# Substitutions in a nanobody against a Lacibacter PC4 domain protein

The target was the transcriptional coactivator p15 (PC4) C-terminal domain-containing protein from Lacibacter.

Target sequence: MSSNSFHIMVETKTKGKFRMEVEHYYSSAQVERFKIKGKNDRYILMEKRLDLKRQPWKVTKVDINTSNYQEAAMALRDMQDAIDSYLNQKGNKKEP

Starting nanobody, numbered sequentially along the chain: EVQLVESGGGLVQAGGSLRLSCVASGIFFHLFLNAWYRQPPGNERDWVATIWNRHTKYADSVKGRFTVSRDNAKNTLYLQMNSLEPEDTATYYCWDLSFLIWGQGTLVTVSS

Here is the predicted structure of the unmutated complex.
Amino acid sequence: MSSNSFHIMVETKTKGKFRMEVEHYYSSAQVERFKIKGKNDRYILMEKRLDLKRQPWKVTKVDINTSNYQEAAMALRDMQDAIDSYLNQKGNKKEP
Amino acid sequence: EVQLVESGGGLVQAGGSLRLSCVASGIFFHLFLNAWYRQPPGNERDWVATIWNRHTKYADSVKGRFTVSRDNAKNTLYLQMNSLEPEDTATYYCWDLSFLIWGQGTLVTVSS
């Protein structure tokens, strides 16, 4: 049985590569939810709607302590892409 | 589909005021954390202000002159700009964290 947790690599131009642990904590026919763990017990929550082809991702929680939202936006998108790549390699999910 | 549409830009004399609006549309769209940015002609996009819950934060260059607010019932973000200066000339963009999307922008030109 596969684990509900996995790692992704997020690379930025200004801060280099970060390895982050991701927990796939909810799965249904319509939505999957992920917790992405950061430093100092901070985390990000995201969900992906499986019944949408456009804009399937939504950030539902992020720590507000960052003041650089442009860099944060790029990193959040990279995390979504990394999770999508992981799921595609597993071959577990069909797009609706 | 979720979209952001800015409006309220235009030509105004220095010392004047403008109020920008950003309307969020989409069945499941609820504003959570939003920001205004601006892009002066020939320059990169600069952060202006952020609002989330009851918290606001501003770039030093606009503190005391600009106020960000929102009306959750209308899914609309506002930027009240007072005491405008020619250096405030830029295309203003709203931004949404939840969907990582930008609006199309609205041009503000401040003449001396």

All structures and binding effects here were computed rather than measured, so however believable, they remain predictions.

Variant 1. The nanobody's CDR3 phenylalanine 99, which rested against target Lys58, was changed to methionine. This was predicted to be harmful, and phenylalanine stayed. No reliable complex emerged; a flexible chain may cover lysine's hydrocarbon stem less well than a flat ring.

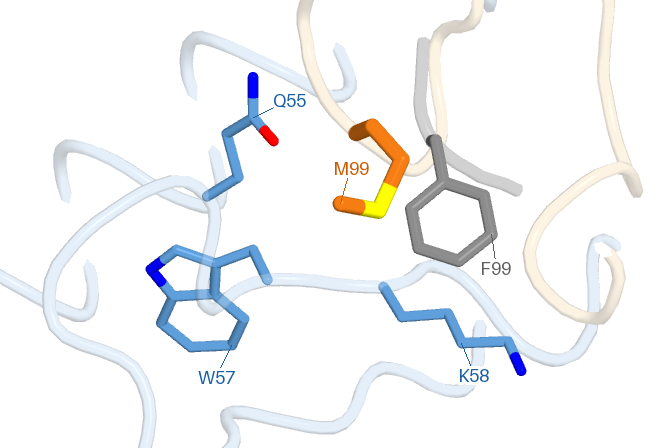
Phenylalanine 99 (gray) to methionine (orange), with target Gln55, Trp57 and Lys58 (blue). Each close-up shows one of several predicted models, with close polar atoms joined by dashes; only those that persist from model to model count as bonds in the text.

Variant 2. Leucine 33 to phenylalanine in CDR1 was paired with leucine 97 to isoleucine in CDR3. The leucines had touched target Tyr69 and Val62, respectively. The prediction barely moved, and neither substitution was kept. Both new residues preserved those contacts, Phe33 adding target Ile64 and Ile97 adding Leu76, so extra hydrophobic contact was apparently not enough.

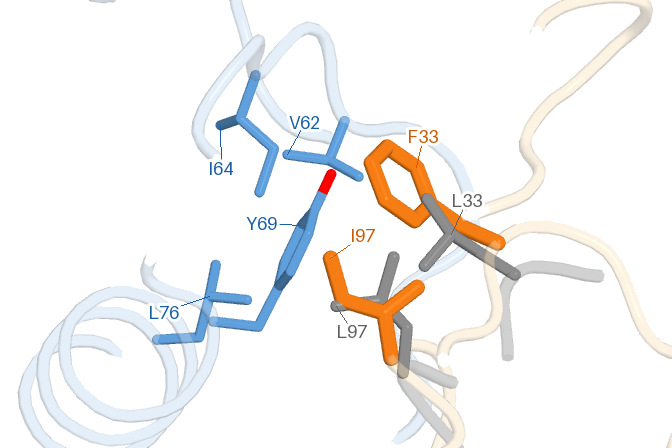
Leucine 97 to isoleucine and leucine 33 to phenylalanine, with target Val62, Ile64, Tyr69 and Leu76.

Variant 3. CDR3 serine 98 was changed to aspartate. It had lain against target Lys58 and hydrogen-bonded to the Val59 backbone through both its backbone and its hydroxyl. The variant came out behind in the prediction and was dropped. Its placement was uncertain, but aspartate cannot donate a hydrogen bond as a hydroxyl can, which may have outweighed any attraction to the lysine.

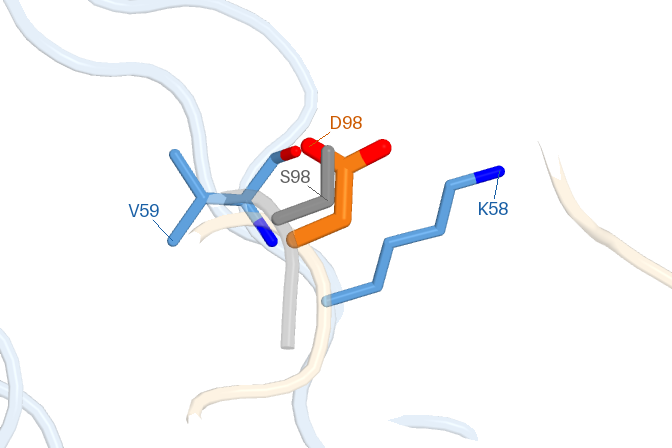
Serine 98 to aspartate, with target Lys58 and Val59.

Variant 4. Tryptophan 52 to lysine in CDR2 came with leucine 100 to glutamine in CDR3. The tryptophan had contacted target Ile64, and the leucine Ala73, Leu76 and Arg77, also bonding to Arg77 through its backbone. A predicted gain made this the best design so far. Lys52 hydrogen-bonded to the target's Val62 backbone, while Gln100 lay against Arg77. Polar side chains may suit these spots, though neither substitution was tested alone.

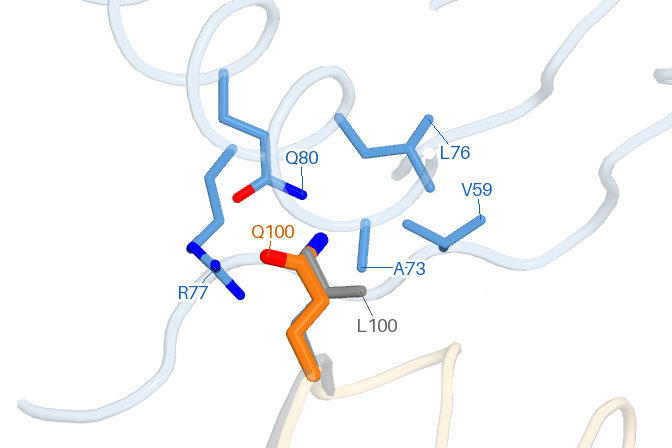
Leucine 100 to glutamine, with target Val59, Ala73, Leu76, Arg77 and Gln80.

Variant 5. Serine 98 to glycine and phenylalanine 99 to leucine altered the residues holding target Val59 and Lys58. The pair was predicted to bind far worse and was discarded. The model could not place it with confidence. Losing the hydroxyl, loosening the loop or removing the ring could each have contributed.

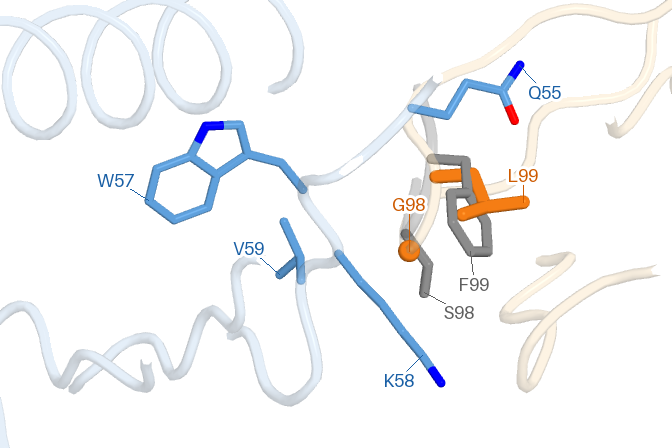
Serine 98 to glycine and phenylalanine 99 to leucine, with target Gln55, Trp57, Lys58 and Val59.

Variant 6. CDR1 phenylalanine 32, lying across target Thr60, Lys61 and Val62, was changed to histidine, and phenylalanine 99, on Lys58, to tyrosine. The result was inferior by the score and was set aside. No dependable binding geometry was found. Both substitutions made a ring more polar, and this variant alone could not separate their effects.

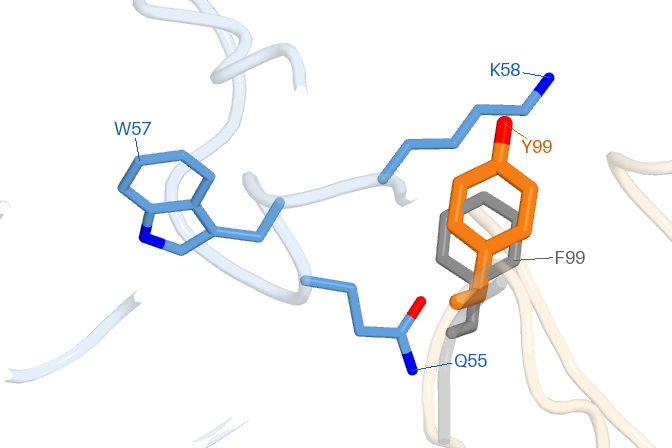
Phenylalanine 99 to tyrosine, with target Gln55, Trp57 and Lys58.

Variant 7. Phenylalanine 99 to tyrosine was next made alone, again at the contact with target Lys58. It was predicted to be harmless, but was not adopted. Tyr99 still leaned on the lysine. This pointed to His32 as the source of the previous loss, perhaps because a smaller, more polar ring covered the target strand poorly.

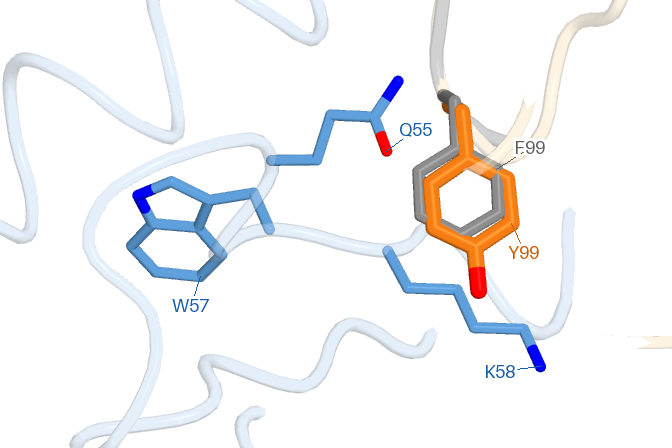
Phenylalanine 99 to tyrosine on its own, with target Gln55, Trp57 and Lys58.

Variant 8. CDR1 phenylalanine 28 to aspartate accompanied phenylalanine 99 to tyrosine. Phe28 had only grazed target Lys58, on which Phe99 rested. The variant came out level in the prediction, leaving the best design so far unchanged. Asp28 made a backbone hydrogen bond to Lys58, Tyr99 kept its contact, and nanobody Leu97 reached target Ile64. The ring at 28 seemed dispensable.

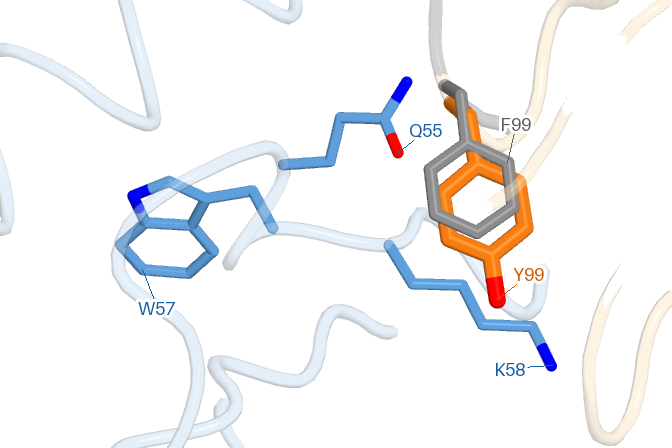
Phenylalanine 99 to tyrosine in the Asp28 variant, with target Gln55, Trp57 and Lys58.

Variant 9. CDR1 asparagine 34, which had no lasting target contact, was changed to methionine. This was predicted to be helpful and was carried forward. Met34 also stayed clear of the target, but the interface shifted: framework Glu1 met target Gln55, Tyr37 hydrogen-bonded to Gln70, and Trp47 settled against Tyr69. Meanwhile, nanobody Lys52 and Leu97 lost their contacts with target Val62. Position 34 usually points into a nanobody's core, so better internal packing may have repositioned the binding surface.

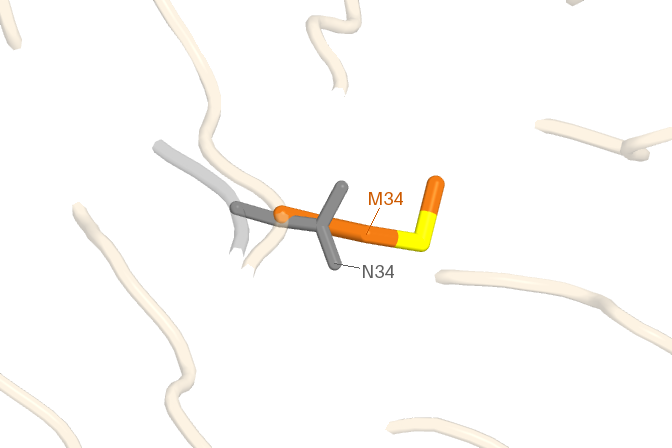
Asparagine 34 to methionine, with no target residue near enough to draw.

Variant 10. Serine 98 to proline was combined with phenylalanine 99 to tryptophan, at the hydrogen bonds to target Val59 and the contact with Lys58. A large predicted loss ruled the pair out. No convincing complex was modelled. Proline lacks both a hydroxyl and a backbone NH, which could break the pairing with Val59, although tryptophan's bulk may also have mattered.

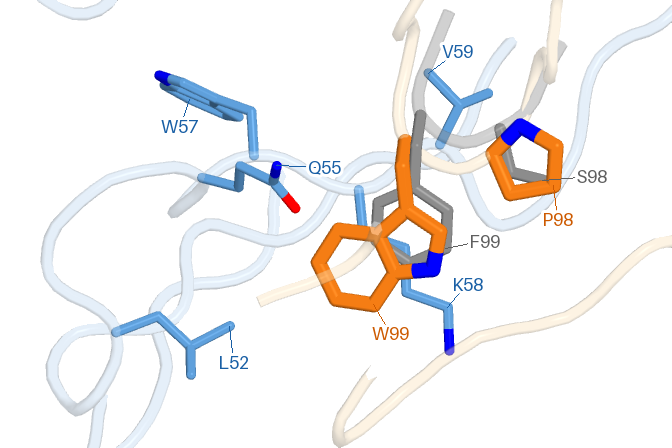
Phenylalanine 99 to tryptophan and serine 98 to proline, with target Leu52, Gln55, Trp57, Lys58 and Val59.

Variant 11. CDR2 lysine 57, which brushed target Asn65, Thr66, Ser67 and Tyr69, was changed to histidine. The prediction was essentially unchanged, and lysine stayed. His57 made no stable contact, and nanobody Trp47 lost touch with target Tyr69. This peripheral position probably contributed little.

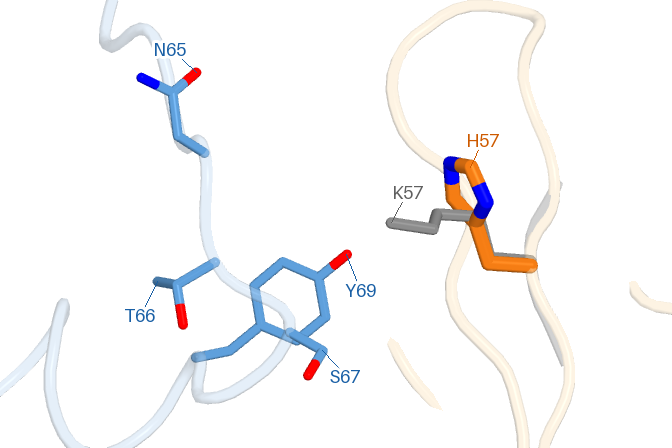
Lysine 57 to histidine, with target Asn65, Thr66, Ser67 and Tyr69.

Variant 12. Phenylalanine 28, by now without a steady target contact, was changed to alanine, and phenylalanine 99, on target Lys58, to tyrosine. The pair came out ahead in the prediction and became the best design so far. Ala28 remained off the target, while Tyr99 touched Gln55 as well as Lys58. Tyrosine had been neutral before Met34 arrived, so the gain could reflect the smaller residue at 28, the new background, or their combination with tyrosine.

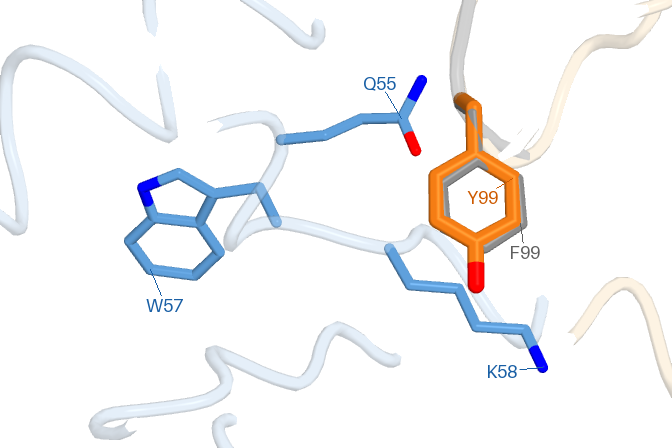
Phenylalanine 99 to tyrosine in the Ala28 variant, with target Gln55, Trp57 and Lys58.

Variant 13. Phenylalanine 32 to isoleucine came with serine 98 to phenylalanine. Phe32 had spanned the target from Val59 to Val62, and Ser98 had bonded to Val59. Predicted binding was much worse, and both were rejected. The complex was too uncertain to interpret, but losing a broad ring and crowding the serine's site were both plausible causes.

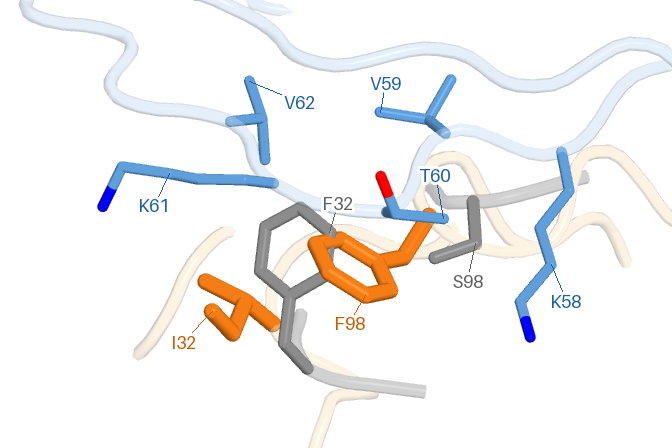
Serine 98 to phenylalanine and phenylalanine 32 to isoleucine, with target Lys58 through Val62.

Variant 14. Tyrosine 99, against target Gln55 and Lys58, was changed to arginine. This was predicted to be very harmful, so tyrosine remained. The nanobody had no well-defined placement. Arginine removed the ring and probably brought a repelling positive charge close to Lys58.

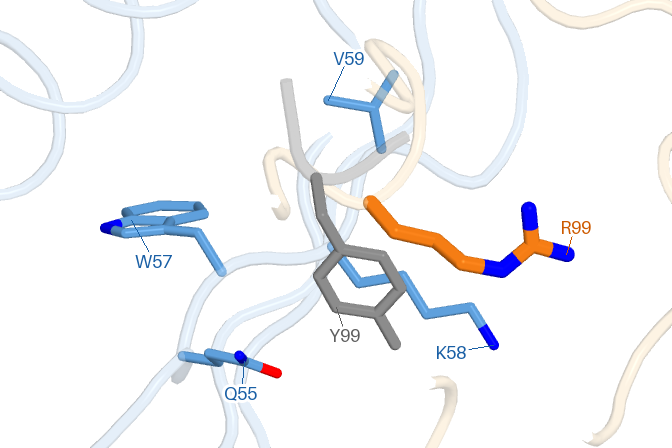
Tyrosine 99 to arginine, with target Gln55, Trp57, Lys58 and Val59.

Variant 15. Tyrosine 99 to tryptophan was joined by glutamine 100 to glutamate. Tyr99 had contacted target Gln55 and Lys58, while Gln100 touched Ala73 and hydrogen-bonded to Arg77. The variant fell far behind in the prediction and was dropped. No trustworthy structure resulted, despite the possibility of a salt bridge to Arg77. Tryptophan may have been too large, or glutamate's charge costly to bury.

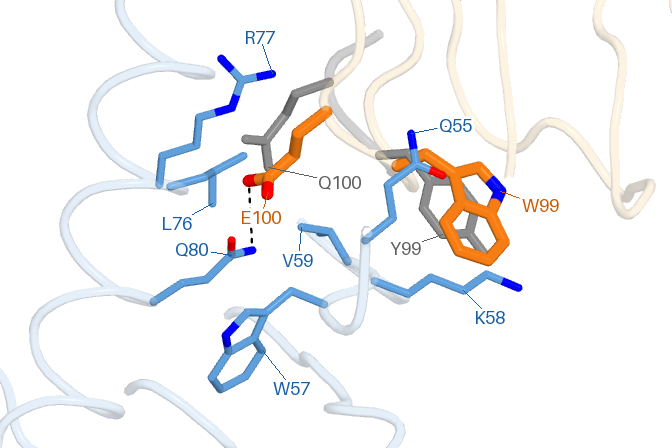
Glutamine 100 to glutamate and tyrosine 99 to tryptophan, with target residues including Gln55, Lys58 and Arg77.

Variant 16. Phenylalanine 32 and CDR3 tryptophan 95 were each changed to valine. The first had covered target Val59 through Val62, and the second Tyr69, Gln70 and Ala73 on the helix. The pair was far inferior by the score and was not kept. Its binding mode was unresolved; small valines probably could not fill the space left by the rings.

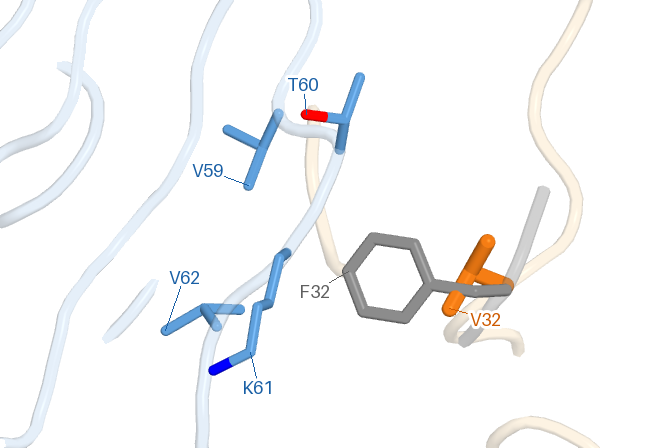
Phenylalanine 32 to valine, laid onto the earlier design's pose, with target Val59 through Val62.

Variant 17. Leucine 97, in contact with target Ile64 and Leu76, was changed to tyrosine. The predicted loss was large, and leucine stayed. Tyr97 reached target Val59, Val62, Tyr69, Ala73 and Leu76, and nanobody Gln100 also met Leu76. However, the hydrogen bonds from nanobody Tyr37 to target Gln70 and from Gln100 to Arg77 disappeared, as did Trp47's contact with Tyr69. The larger side chain seemingly wedged its neighbours out of place.

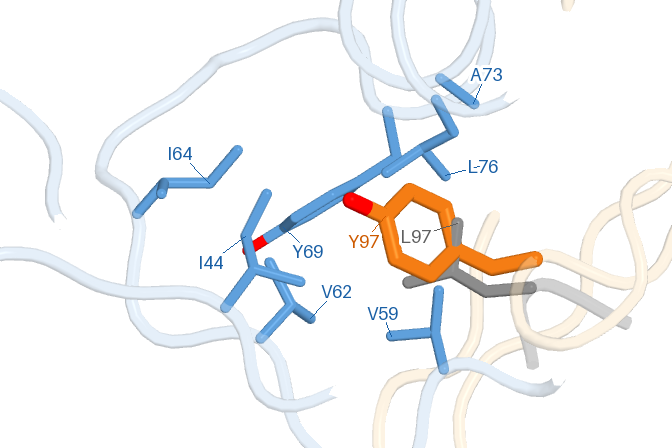
Leucine 97 to tyrosine, with target residues including Val59, Val62, Ile64, Tyr69, Ala73 and Leu76.

The best design overall was variant 12, carrying Ala28, Met34, Lys52, Tyr99 and Gln100. It was predicted to bind far better than the starting nanobody, with moderate confidence in its modelled interface.

Final sequence: EVQLVESGGGLVQAGGSLRLSCVASGIAFHLFLMAWYRQPPGNERDWVATIKNRHTKYADSVKGRFTVSRDNAKNTLYLQMNSLEPEDTATYYCWDLSYQIWGQGTLVTVSS

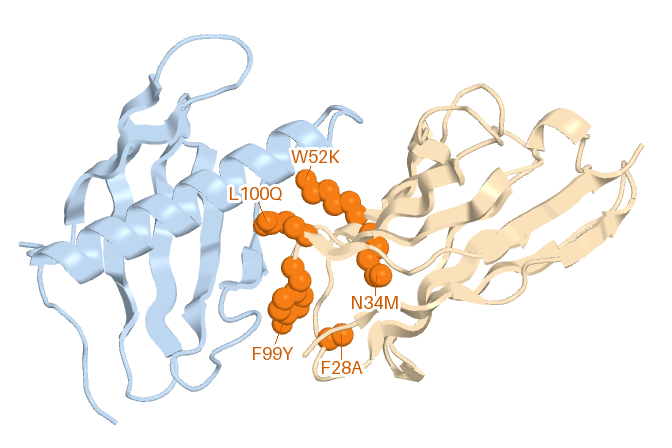
The final complex, with the target pale blue, the nanobody pale orange and the side chains that differ from the start as orange spheres.

The predictions favored a binder that gripped both the target's Lys58 to Lys61 strand and its helix around Tyr69 to Arg77. On the strand, they favored serine at nanobody position 98 for hydrogen bonding to Val59, phenylalanine at 32, and phenylalanine or tyrosine at 99 against Lys58. Between strand and helix, position 97 suited a medium-sized aliphatic side chain. The helix was met by nanobody Trp95, Leu33, Trp47, Thr50 and Trp102, with hydrogen bonds from Tyr37 and Gln100, while Glu1 formed a salt bridge to target Arg54; most of these were never varied alone. Away from direct contact, methionine was favored at 34, and no ring was needed at 28.

The predictions argued against methionine or arginine at 99 and tyrosine at 97. Every variant that replaced Ser98 or Phe32 also lost ground, though usually with a second substitution present. Added contacts alone did not bring a predicted gain.